Client: The target is Peptidase M24 from Alicyclobacillus: MQQELASEGLDAVIVTSPANLFYFAGVWLEVGERATALVIRHNADPLWIVHAMFATEAAQSQVQKSLWKDGEQPFDRIAEAIGSGSRFAVDGDWEARHVLSLIAAVRKLSSSAGESPLPVAADSIVSQLRARKDQVELDKLQRASDRADEVVGKLKGAIQTGSTELELAKRLAQLWEDSGSEGMSFPPIVAIGANGAAPHHEPDGTEISSQTATTVIVDTGGFYDRYVSDITRTFVVGEPTDEIREVYDLVLAANLAGIAAAKPGVSLSDVDAAARAVIEAGGYGEYFTHRTGHGVGVSIHEAPFVVAGNEMKLEVGMVMSIEPGIYLPGKFGVRIEDLIVIEEDGARPLNQAPKQLEEVTIRV

The starting minibinder is: MKEEKRKKVFKKMKKIMKKYRDEGYKPNDIDFRVAFGLYFASGMSEERAEEIADALNIKEEDKEKFKKDLREIKDIIKS

In silico complex, binder last:
């Protein structure tokens, strides 16, 4: 952080979101309406201004704390920590009322009305740091992904004719709890047949048919030590039809092409293009309606984004999803998702759960 | 890409996959589709075509034929 401050001409960065507090201070804390701020300074140690009611939680961090109580002025303390006349950035997720209160406190401290610099957003600086994982972070992401593989593998054993989306979603929640995860990293998607044509479908009472081959999209994730997993597998109950086989094979080939394209120096746009070109050449391009992937770390969705027009270059230690899909309205959908890490020689999948059509076909 | 070009590219890709499988090459349809995706993303260079031929284990005697087949796809796209 301090080197990024110097390169940007900033004296301080203020981080406030639970994800950013965890990243920099090692404590996940949600404070409600009260102000909390970690002030990161290039000329002094970081200081965490936090309400005294959270003292026990904050004590888990090695960062120096300044505890405040109701009736005190936390923004005066934040302004003092920044210093008079300082240029500073603020967490873009911080409530506007708090940013405005800090600006007022900074102006009061400077003695010169209207001459204090306005803050800039910290989001680009923070995202660049979080995008490049160190080995400790990569180990946690791998362990989170190993749990995801186990959960999906065990869920496969529960998929049968007559299973409902809601029953399978409930089973996923149970499997995540049994794994030791800190819950699910996002609400799961279980989408049977035609429901799979809606990428954001919420699980309902739809049953797996005994009459026809049926696709089942399962999109789920959990945690290891606050680091996120994200996996999608599409199962087929019954003998795949020719259409299901063709679409599945295209999505699998697109997933593999995206992974194979990903190496240091390749743009995120080119990775998206590799996956997308497979689906377009198969004649299904209009049914691949979203980006190929997104960064994963402490947050389920973070930089870098695998999307057309993103000219950012891949670097070693970046982690992202590769999740092409084809969605046929009124019929079915297929999505296949793996997390990958960028290494010197290319990308390594974090997930090992089976994804060959024969391996995900459940014969009745 | 316009629907007419897309259909021509799709038809040519299927012909290539069938041609080389009929000649006894082991890579399956998924392997070819991955190779085509990488070819398209690279801008369809001759260097990439050579790398793809190697990755698919195309025999030296068939490499110029295979690269010609890829150039026909490139010509459709660039037309």
């Amino acid at each position: 952080m301090q080197q990024e401050l110097a390169s940007e001409g900033l004296d301080a960065v203020i981080v406030t979101s639970p994800a950013n507090l965890f990243y920099f201070a090692g404590v996940w804390l949600e404070v409600g309406e009260r102000a909390t701020a970690l002030v990161i300074r290039h000329n002094a140690d970081p200081l965490w201004i936090v309400h005294a009611m959270f003292a026990t939680e904050a004590a888990q961090s090695q960062v120096q704390k300044s505890l405040w109580k109701d009736g005190e002025q936390p923004f005066d303390r934040i302004a003092e920590a920044i210093g008079s006349g300082s240029r500073f950035a603020v967490d873009g997720d911080w409530e506007a009322r708090h940013v405005l209160s800090l600006i007022a406190a900074v102006r009061k401290l400077s003695s010169s009305a209207g001459e204090s610099p306005l803050p800039v957003a910290a989001d680009s600086i923070v995202s660049q740091l979080r995008a490049r994982k160190d080995q400790v972070e990569l180990d946690k992401l791998q362990r989170a992904s190993d749990r995801a593989d186990e959960v999906v593998g065990k869920l496969k054993g529960a998929i049968q004719t007559g299973s409902t989306e809601l029953e399978l979603a409930k089973r996923l929640a149970q499997l995540w709890e049994d794994s030791g995860s800190e819950g699910m990293s996002f609400p799961p998607i279980v989408a049977i047949g035609a429901n799979g044509a809606a990428p954001h479908h919420e699980p309902d009472g739809t049953e797996i048919s005994s009459q026809t081959a049926t696709t089942v999209i399962v999109d789920t994730g959990g945690f290891y030590d606050r680091y996120v997993s994200d996996i999608t597998r599409t199962f087929v109950v019954g003998e795949p039809t020719d259409e299901i086989r063709e679409v599945y094979d295209l999505v699998l080939a697109a997933n593999l092409a995206g992974i194979a394209a990903a190496k240091p120096g390749v743009s995120l746009s080119d990775v998206d293009a590799a996956a997308r070109a497979v689906i377009e050449a198969g004649g299904y391009g209009e049914y691949f309606t979203h980006r190929t992937g997104h960064g994963v770390g402490v947050s389920i969705h973070e930089a870098p984004f695998v999307v057309a027009g993103n000219e950012m270059k891949l670097e070693v230690g970046m982690v992202m999803s590769i999740e092409p899909g084809i969605y046929l309205p009124g019929k079915f959908g297929v999505r296949i998702e793996d997390l990958i890490v960028i290494e010197e020689d290319g990308a390594r999948p974090l997930n090992q759960a089976p994804k060959q059509l024969e391996e995900v076909t459940i014969r009745v | 890409m316009k629907e007419e070009k897309r259909k021509k590219v799709f038809k040519k890709m299927k012909k290539i996959m069938k041609k080389y499988r009929d000649e006894g090459y082991k890579p399956n349809d998924i392997d070819f589709r991955v190779a085509f995706g990488l070819y398209f993303a690279s801008g369809m260079s001759e260097e990439r075509a050579e790398e793809i031929a190697d990755a698919l284990n195309i025999k030296e005697e068939d490499k110029e034929k295979f690269k010609k087949d890829l150039r026909e796809i490139k010509d459709i796209i660039k037309s």

Consultant: All structures and outcomes here are computed predictions, not measurements, and real binding may differ.

Client: Is changing the binder's Val34 to Ile and Phe40 to Thr predicted to be favourable for binding?

Consultant: No, it is predicted to be very unfavourable. In the starting design, both sit on helix 2, Val34 against target Ala253, Leu256 and Ala257, and Phe40 against target Ala277. The new design has no reliable placement, so crowding at 34 and loss of the ring at 40 are both possible causes. The start remains the incumbent.

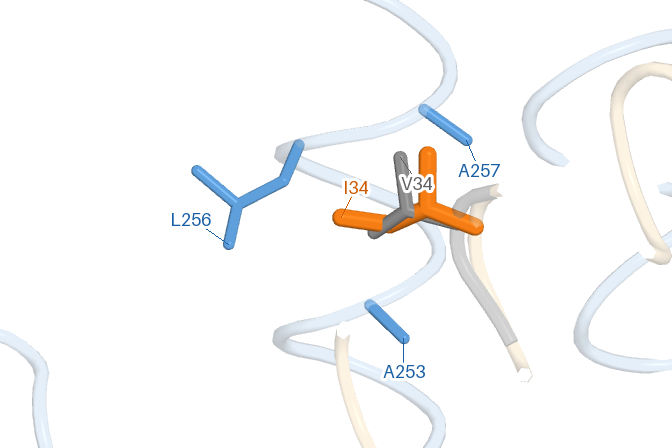
Val34 to Ile, with the old side chain gray, the new one orange, and target Ala253, Leu256 and Ala257 blue. Dashes in these pictures mark polar contacts in a single prediction; the discussion ignores those that don't recur across predictions.

Client: Up, down or flat: modelled binding after Gly37 to Glu and Phe40 to Trp?

Consultant: Far down, by prediction. Gly37, on helix 2, just grazes target Ala274, Ala277 and Val278. No convincing complex emerges after the changes. A charged side chain may not fit that close, nonpolar spot, though the larger ring could also interfere.

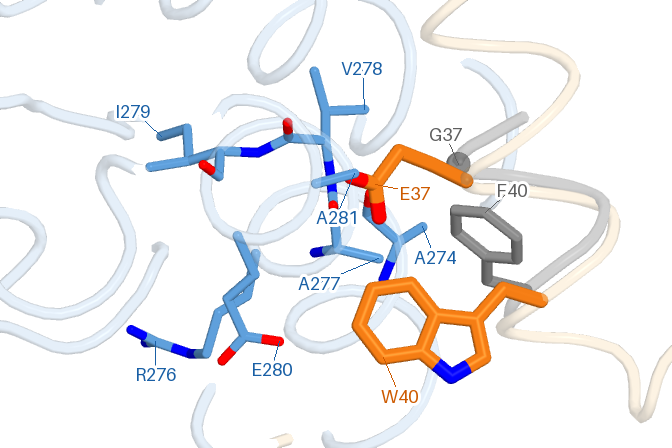
Gly37 to Glu and Phe40 to Trp, laid onto the incumbent's pose beside target Ala274, Ala277 and Val278.

Client: Is weaker binding expected with Arg33 to Lys and Gly37 to Arg?

Consultant: Yes, much weaker binding is predicted. Arg33, on helix 2, rests on target Leu250 and Ala253, but where the new design sits is uncertain. Lysine keeps the charge, so I suspect the bulk at 37, although the changes are not tested apart.

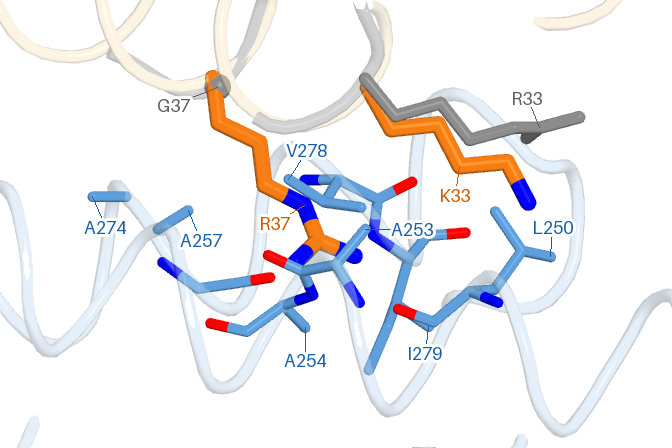
Arg33 to Lys and Gly37 to Arg, laid onto the incumbent's pose near target Leu250, Ala253 and Val278.

Client: Could you say whether Ile30 to Leu with Val34 to Trp is favourable?

Consultant: The prediction is strongly unfavourable. Ile30, on helix 2, lies against target Asp249 and Ala253, and neither replacement can be placed with confidence. Tryptophan is plausibly too large for valine's space against the target helix.

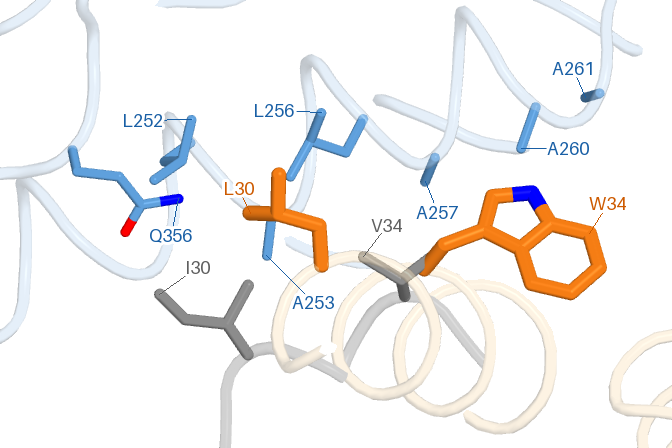
Ile30 to Leu and Val34 to Trp near target Leu252, Ala253, Leu256 and Ala257.

Client: Does predicted binding go up, down or stay flat after Arg33 to Ala, Leu38 to Gly and Ala41 to Ser?

Consultant: It is expected to go sharply down. Along helix 2, Leu38 covers target Ala260 and Ala261, and Ala41 meets target Ala273 and Ala274. The changes strip away nonpolar surface, and glycine can loosen a helix. Either could explain why no dependable pose remains.

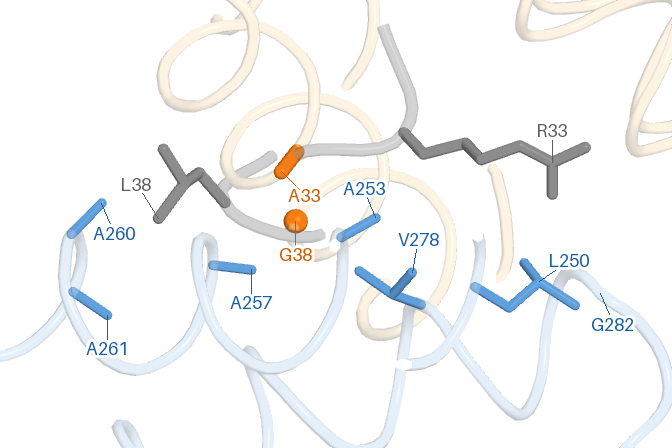
Arg33 to Ala and Leu38 to Gly with target Leu250, Ala253, Ala260 and Ala261.

Client: Are Phe10 to Lys, Met13 to Gln and Ile30 to Val expected to weaken binding relative to the incumbent?

Consultant: No, much better binding is predicted, and this becomes the incumbent. On helix 1, Phe10 leans on target Gly282, whereas Lys10 forms a salt bridge with target Glu246 and a hydrogen bond to Tyr284. Gln13 replaces methionine's packing on target Ala281 with a hydrogen bond to its backbone. Val30 keeps isoleucine's partners and adds target Leu252.

Pairing opposite charges probably helps, but no single change can take the credit. The whole binder also shifts, drawing Val34 away from target Leu256 and Ala257 and bringing its Asp29 near the like-charged target Asp249.

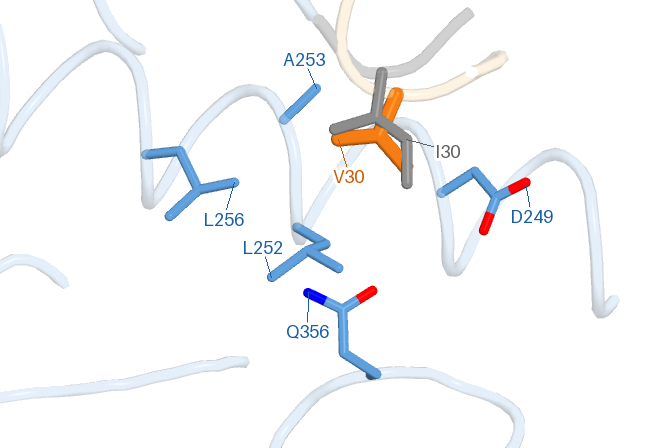
Ile30 to Val beside target Asp249, Leu252 and Ala253.

Client: Are Lys10 to Ile, Asp29 to Glu and Phe36 to Leu favourable together?

Consultant: No, they are computed to be highly unfavourable. Ile10 touches target Gly282, giving up the bonds to Glu246 and Tyr284. On helix 2, Glu29 still puts negative charge near target Asp249, and Leu36 loses a faint contact with target Ala281. Val34 and Leu38 gain some packing, which apparently cannot make up for these losses.

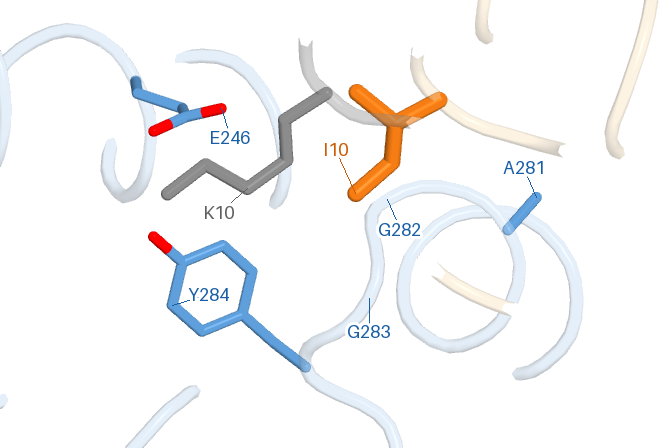
Lys10 to Ile with target Glu246, Gly282 and Tyr284.

Client: Up, down or flat after Arg33 to Leu and Phe40 to Leu?

Consultant: Up, in the prediction, so both changes carry forward. Leu33 keeps arginine's contacts with target Asp249 and Leu250 and adds Ala253, suggesting that a nonpolar side chain suits this patch. Phe40 lies against target Glu280 and Ala281, while Leu40 only brushes Ala277 and Ala281. Elsewhere, Val34 regains target Leu256 and Ala257, Leu38 reaches Ala257, and Asp29 leaves target Asp249. These gains seem to outweigh the loss of the hydrogen bonds from Lys10 and Gln13.

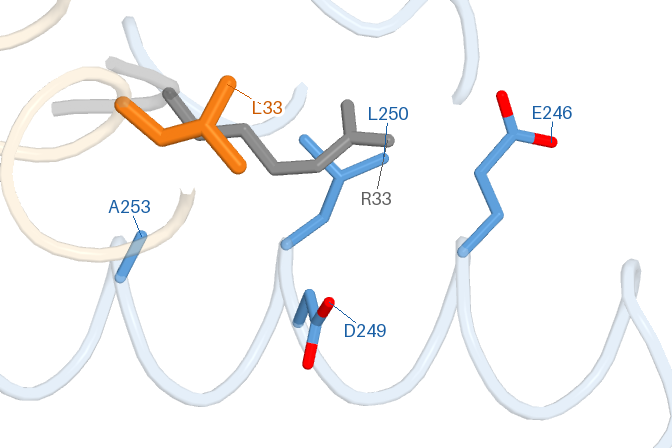
Arg33 to Leu beside target Asp249, Leu250 and Ala253.

Client: Is a design with Met1 to Glu, Lys10 to Tyr and Ala41 to Val expected to bind less well?

Consultant: Yes, far weaker binding is expected. Tyr10 lies across more of the target and hydrogen-bonds to its Glu246, but cannot form lysine's salt bridge. Val41 touches target Ala273 as well as Ala274, and Glu1 loses the terminal methionine's glancing contact with target Glu280 and Ala281. Charge at 10 may matter more than contact area, though valine's poorer fit in helices could contribute.

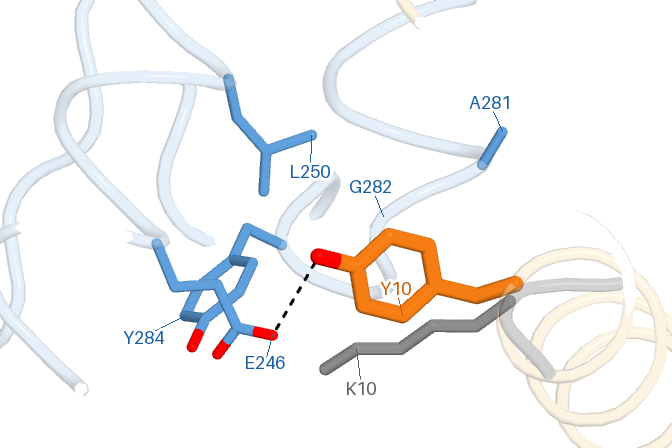
Lys10 to Tyr with target Glu246, Leu250, Ala281 and Gly282.

Client: Is Arg6 to Thr with Ile73 to Leu a favourable pair of changes?

Consultant: Yes, it is predicted to be favourable, and gives a new incumbent. On helix 1, Arg6 only skims target Glu280 and Ala281, whereas Thr6 settles against Gly283 in a target loop. A short side chain may fit there more easily. Position 73, on helix 4, makes no lasting target contact in either form, but an indirect effect remains possible.

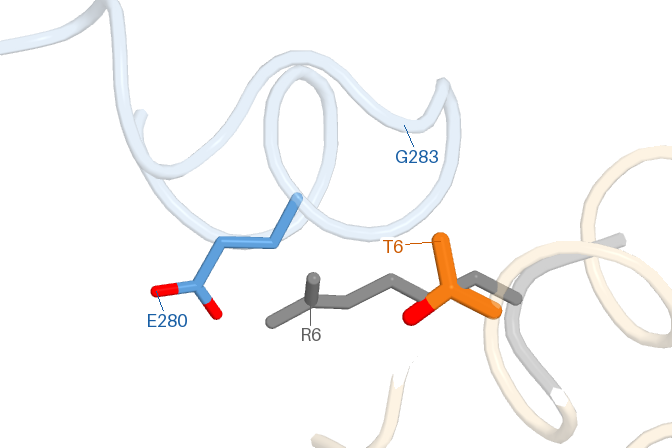
Arg6 to Thr near target Glu280 and Gly283.

Client: Is predicted binding up, down or flat with Leu33 to Ser, Val34 to Leu and Leu40 to Phe?

Consultant: Modelled binding is far down. Leu33 and Val34 together cover the target helix from Asp249 to Ala257, and the new design finds no trustworthy pose. Serine may cover too little and leucine at 34 may crowd. Phe40 occurs in earlier incumbents, so it is a less likely cause.

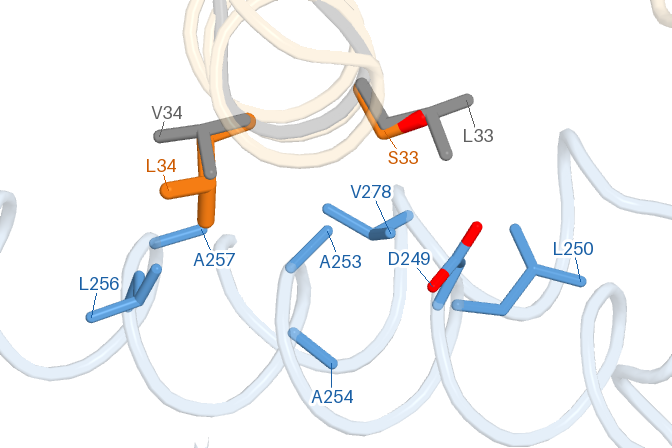
Leu33 to Ser and Val34 to Leu, laid onto the incumbent's pose by target Leu250, Ala253 and Ala257.

Client: Is a loss of binding expected from Leu38 to Asn and Ala41 to Pro?

Consultant: Yes, a large loss is predicted. In the incumbent, Leu38 sits on target Ala257 and Ala261, and Ala41 on target Ala274. The new contacts are too uncertain to read. Polar asparagine probably matches those methyl groups poorly, and proline may distort helix 2.

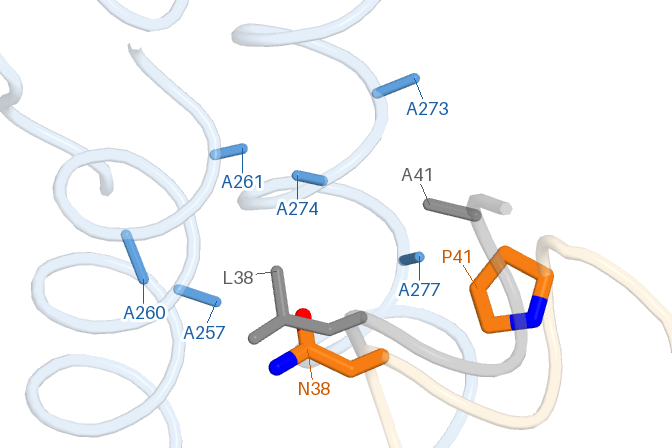
Leu38 to Asn and Ala41 to Pro with target Ala257, Ala261 and Ala274.

Client: Would Gly24 to Ser with Leu38 to Gly be favourable?

Consultant: No, the prediction is very unfavourable. Gly38 loses leucine's hold on the target, while loop position 24 has no stable contact before or after. Leu40 gains packing on target Ala281, but Val9 leaves that residue, Val34 leaves target Leu256, and Lys14 loses its salt bridge to target Glu246. Leu38 may therefore help seat the wider interface, although an effect of Ser24 is not excluded.

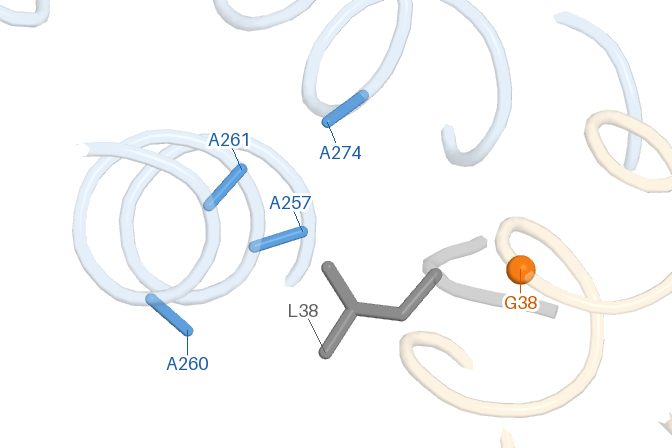
Leu38 to Gly beside target Ala257, Ala260 and Ala261.

Client: Up, down or flat: modelled binding after Val30 to Ile and Leu40 to Gln?

Consultant: Down, by prediction. Ile30 keeps target Asp249 and Ala253 but misses Leu252, and Gln40 stays as marginal as leucine. The Lys14 salt bridge disappears, as do the contacts of Leu33 with target Leu250 and Leu38 with target Ala257. The extra carbon at 30 may nudge the helix out of position, though glutamine could share the blame.

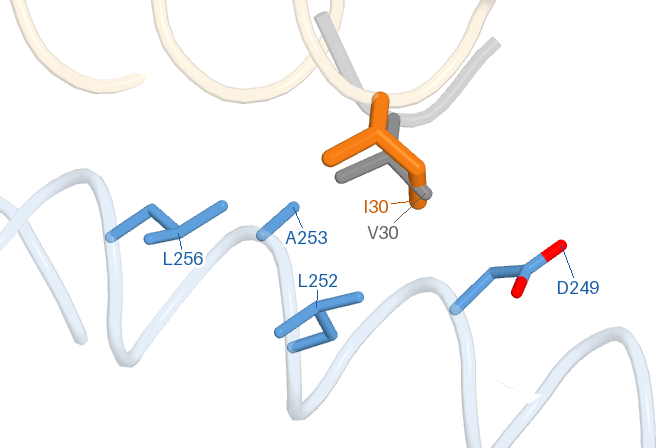
Val30 to Ile with target Asp249, Leu252 and Ala253.

Client: Which design is best overall?

Consultant: The one carrying Arg6 to Thr, Phe10 to Lys, Met13 to Gln, Ile30 to Val, Arg33 to Leu, Phe40 to Leu and Ile73 to Leu. It is predicted to bind far better than the start, with a confidently modelled interface.

Its sequence is: MKEEKTKKVKKKQKKIMKKYRDEGYKPNDVDFLVAFGLYLASGMSEERAEEIADALNIKEEDKEKFKKDLRELKDIIKS

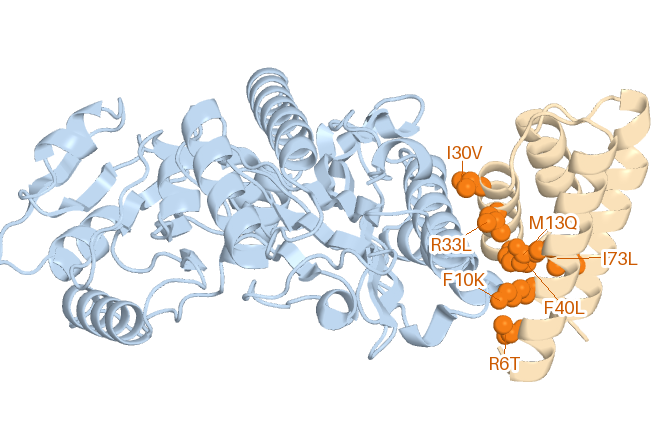
The final complex, with the target pale blue, the binder pale orange and side chains that differ from the start as orange spheres.

Client: What does this target want from a binder?

Consultant: The predictions favour a closely fitted nonpolar face on helix 2 against the target's alanine-rich helices. That means compact valines at 30 and 34 around target Ala253, leucine at 33 by Leu250, leucine at 38 over Ala257 and Ala261, glycine at 37, and alanine at 41 against Ala274. On helix 1, they favour positive charge from Lys10 and Lys14 beside target Glu246, with small Thr6 and Val9 against target Gly283 and Ala281.

They disfavour larger side chains at 30 and 34, long charged ones at 37, tiny or polar replacements for the leucines at 33 and 38, serine, valine or proline at 41, and loss of the charge at 10. Because every design combines changes, each of these preferences remains an inference.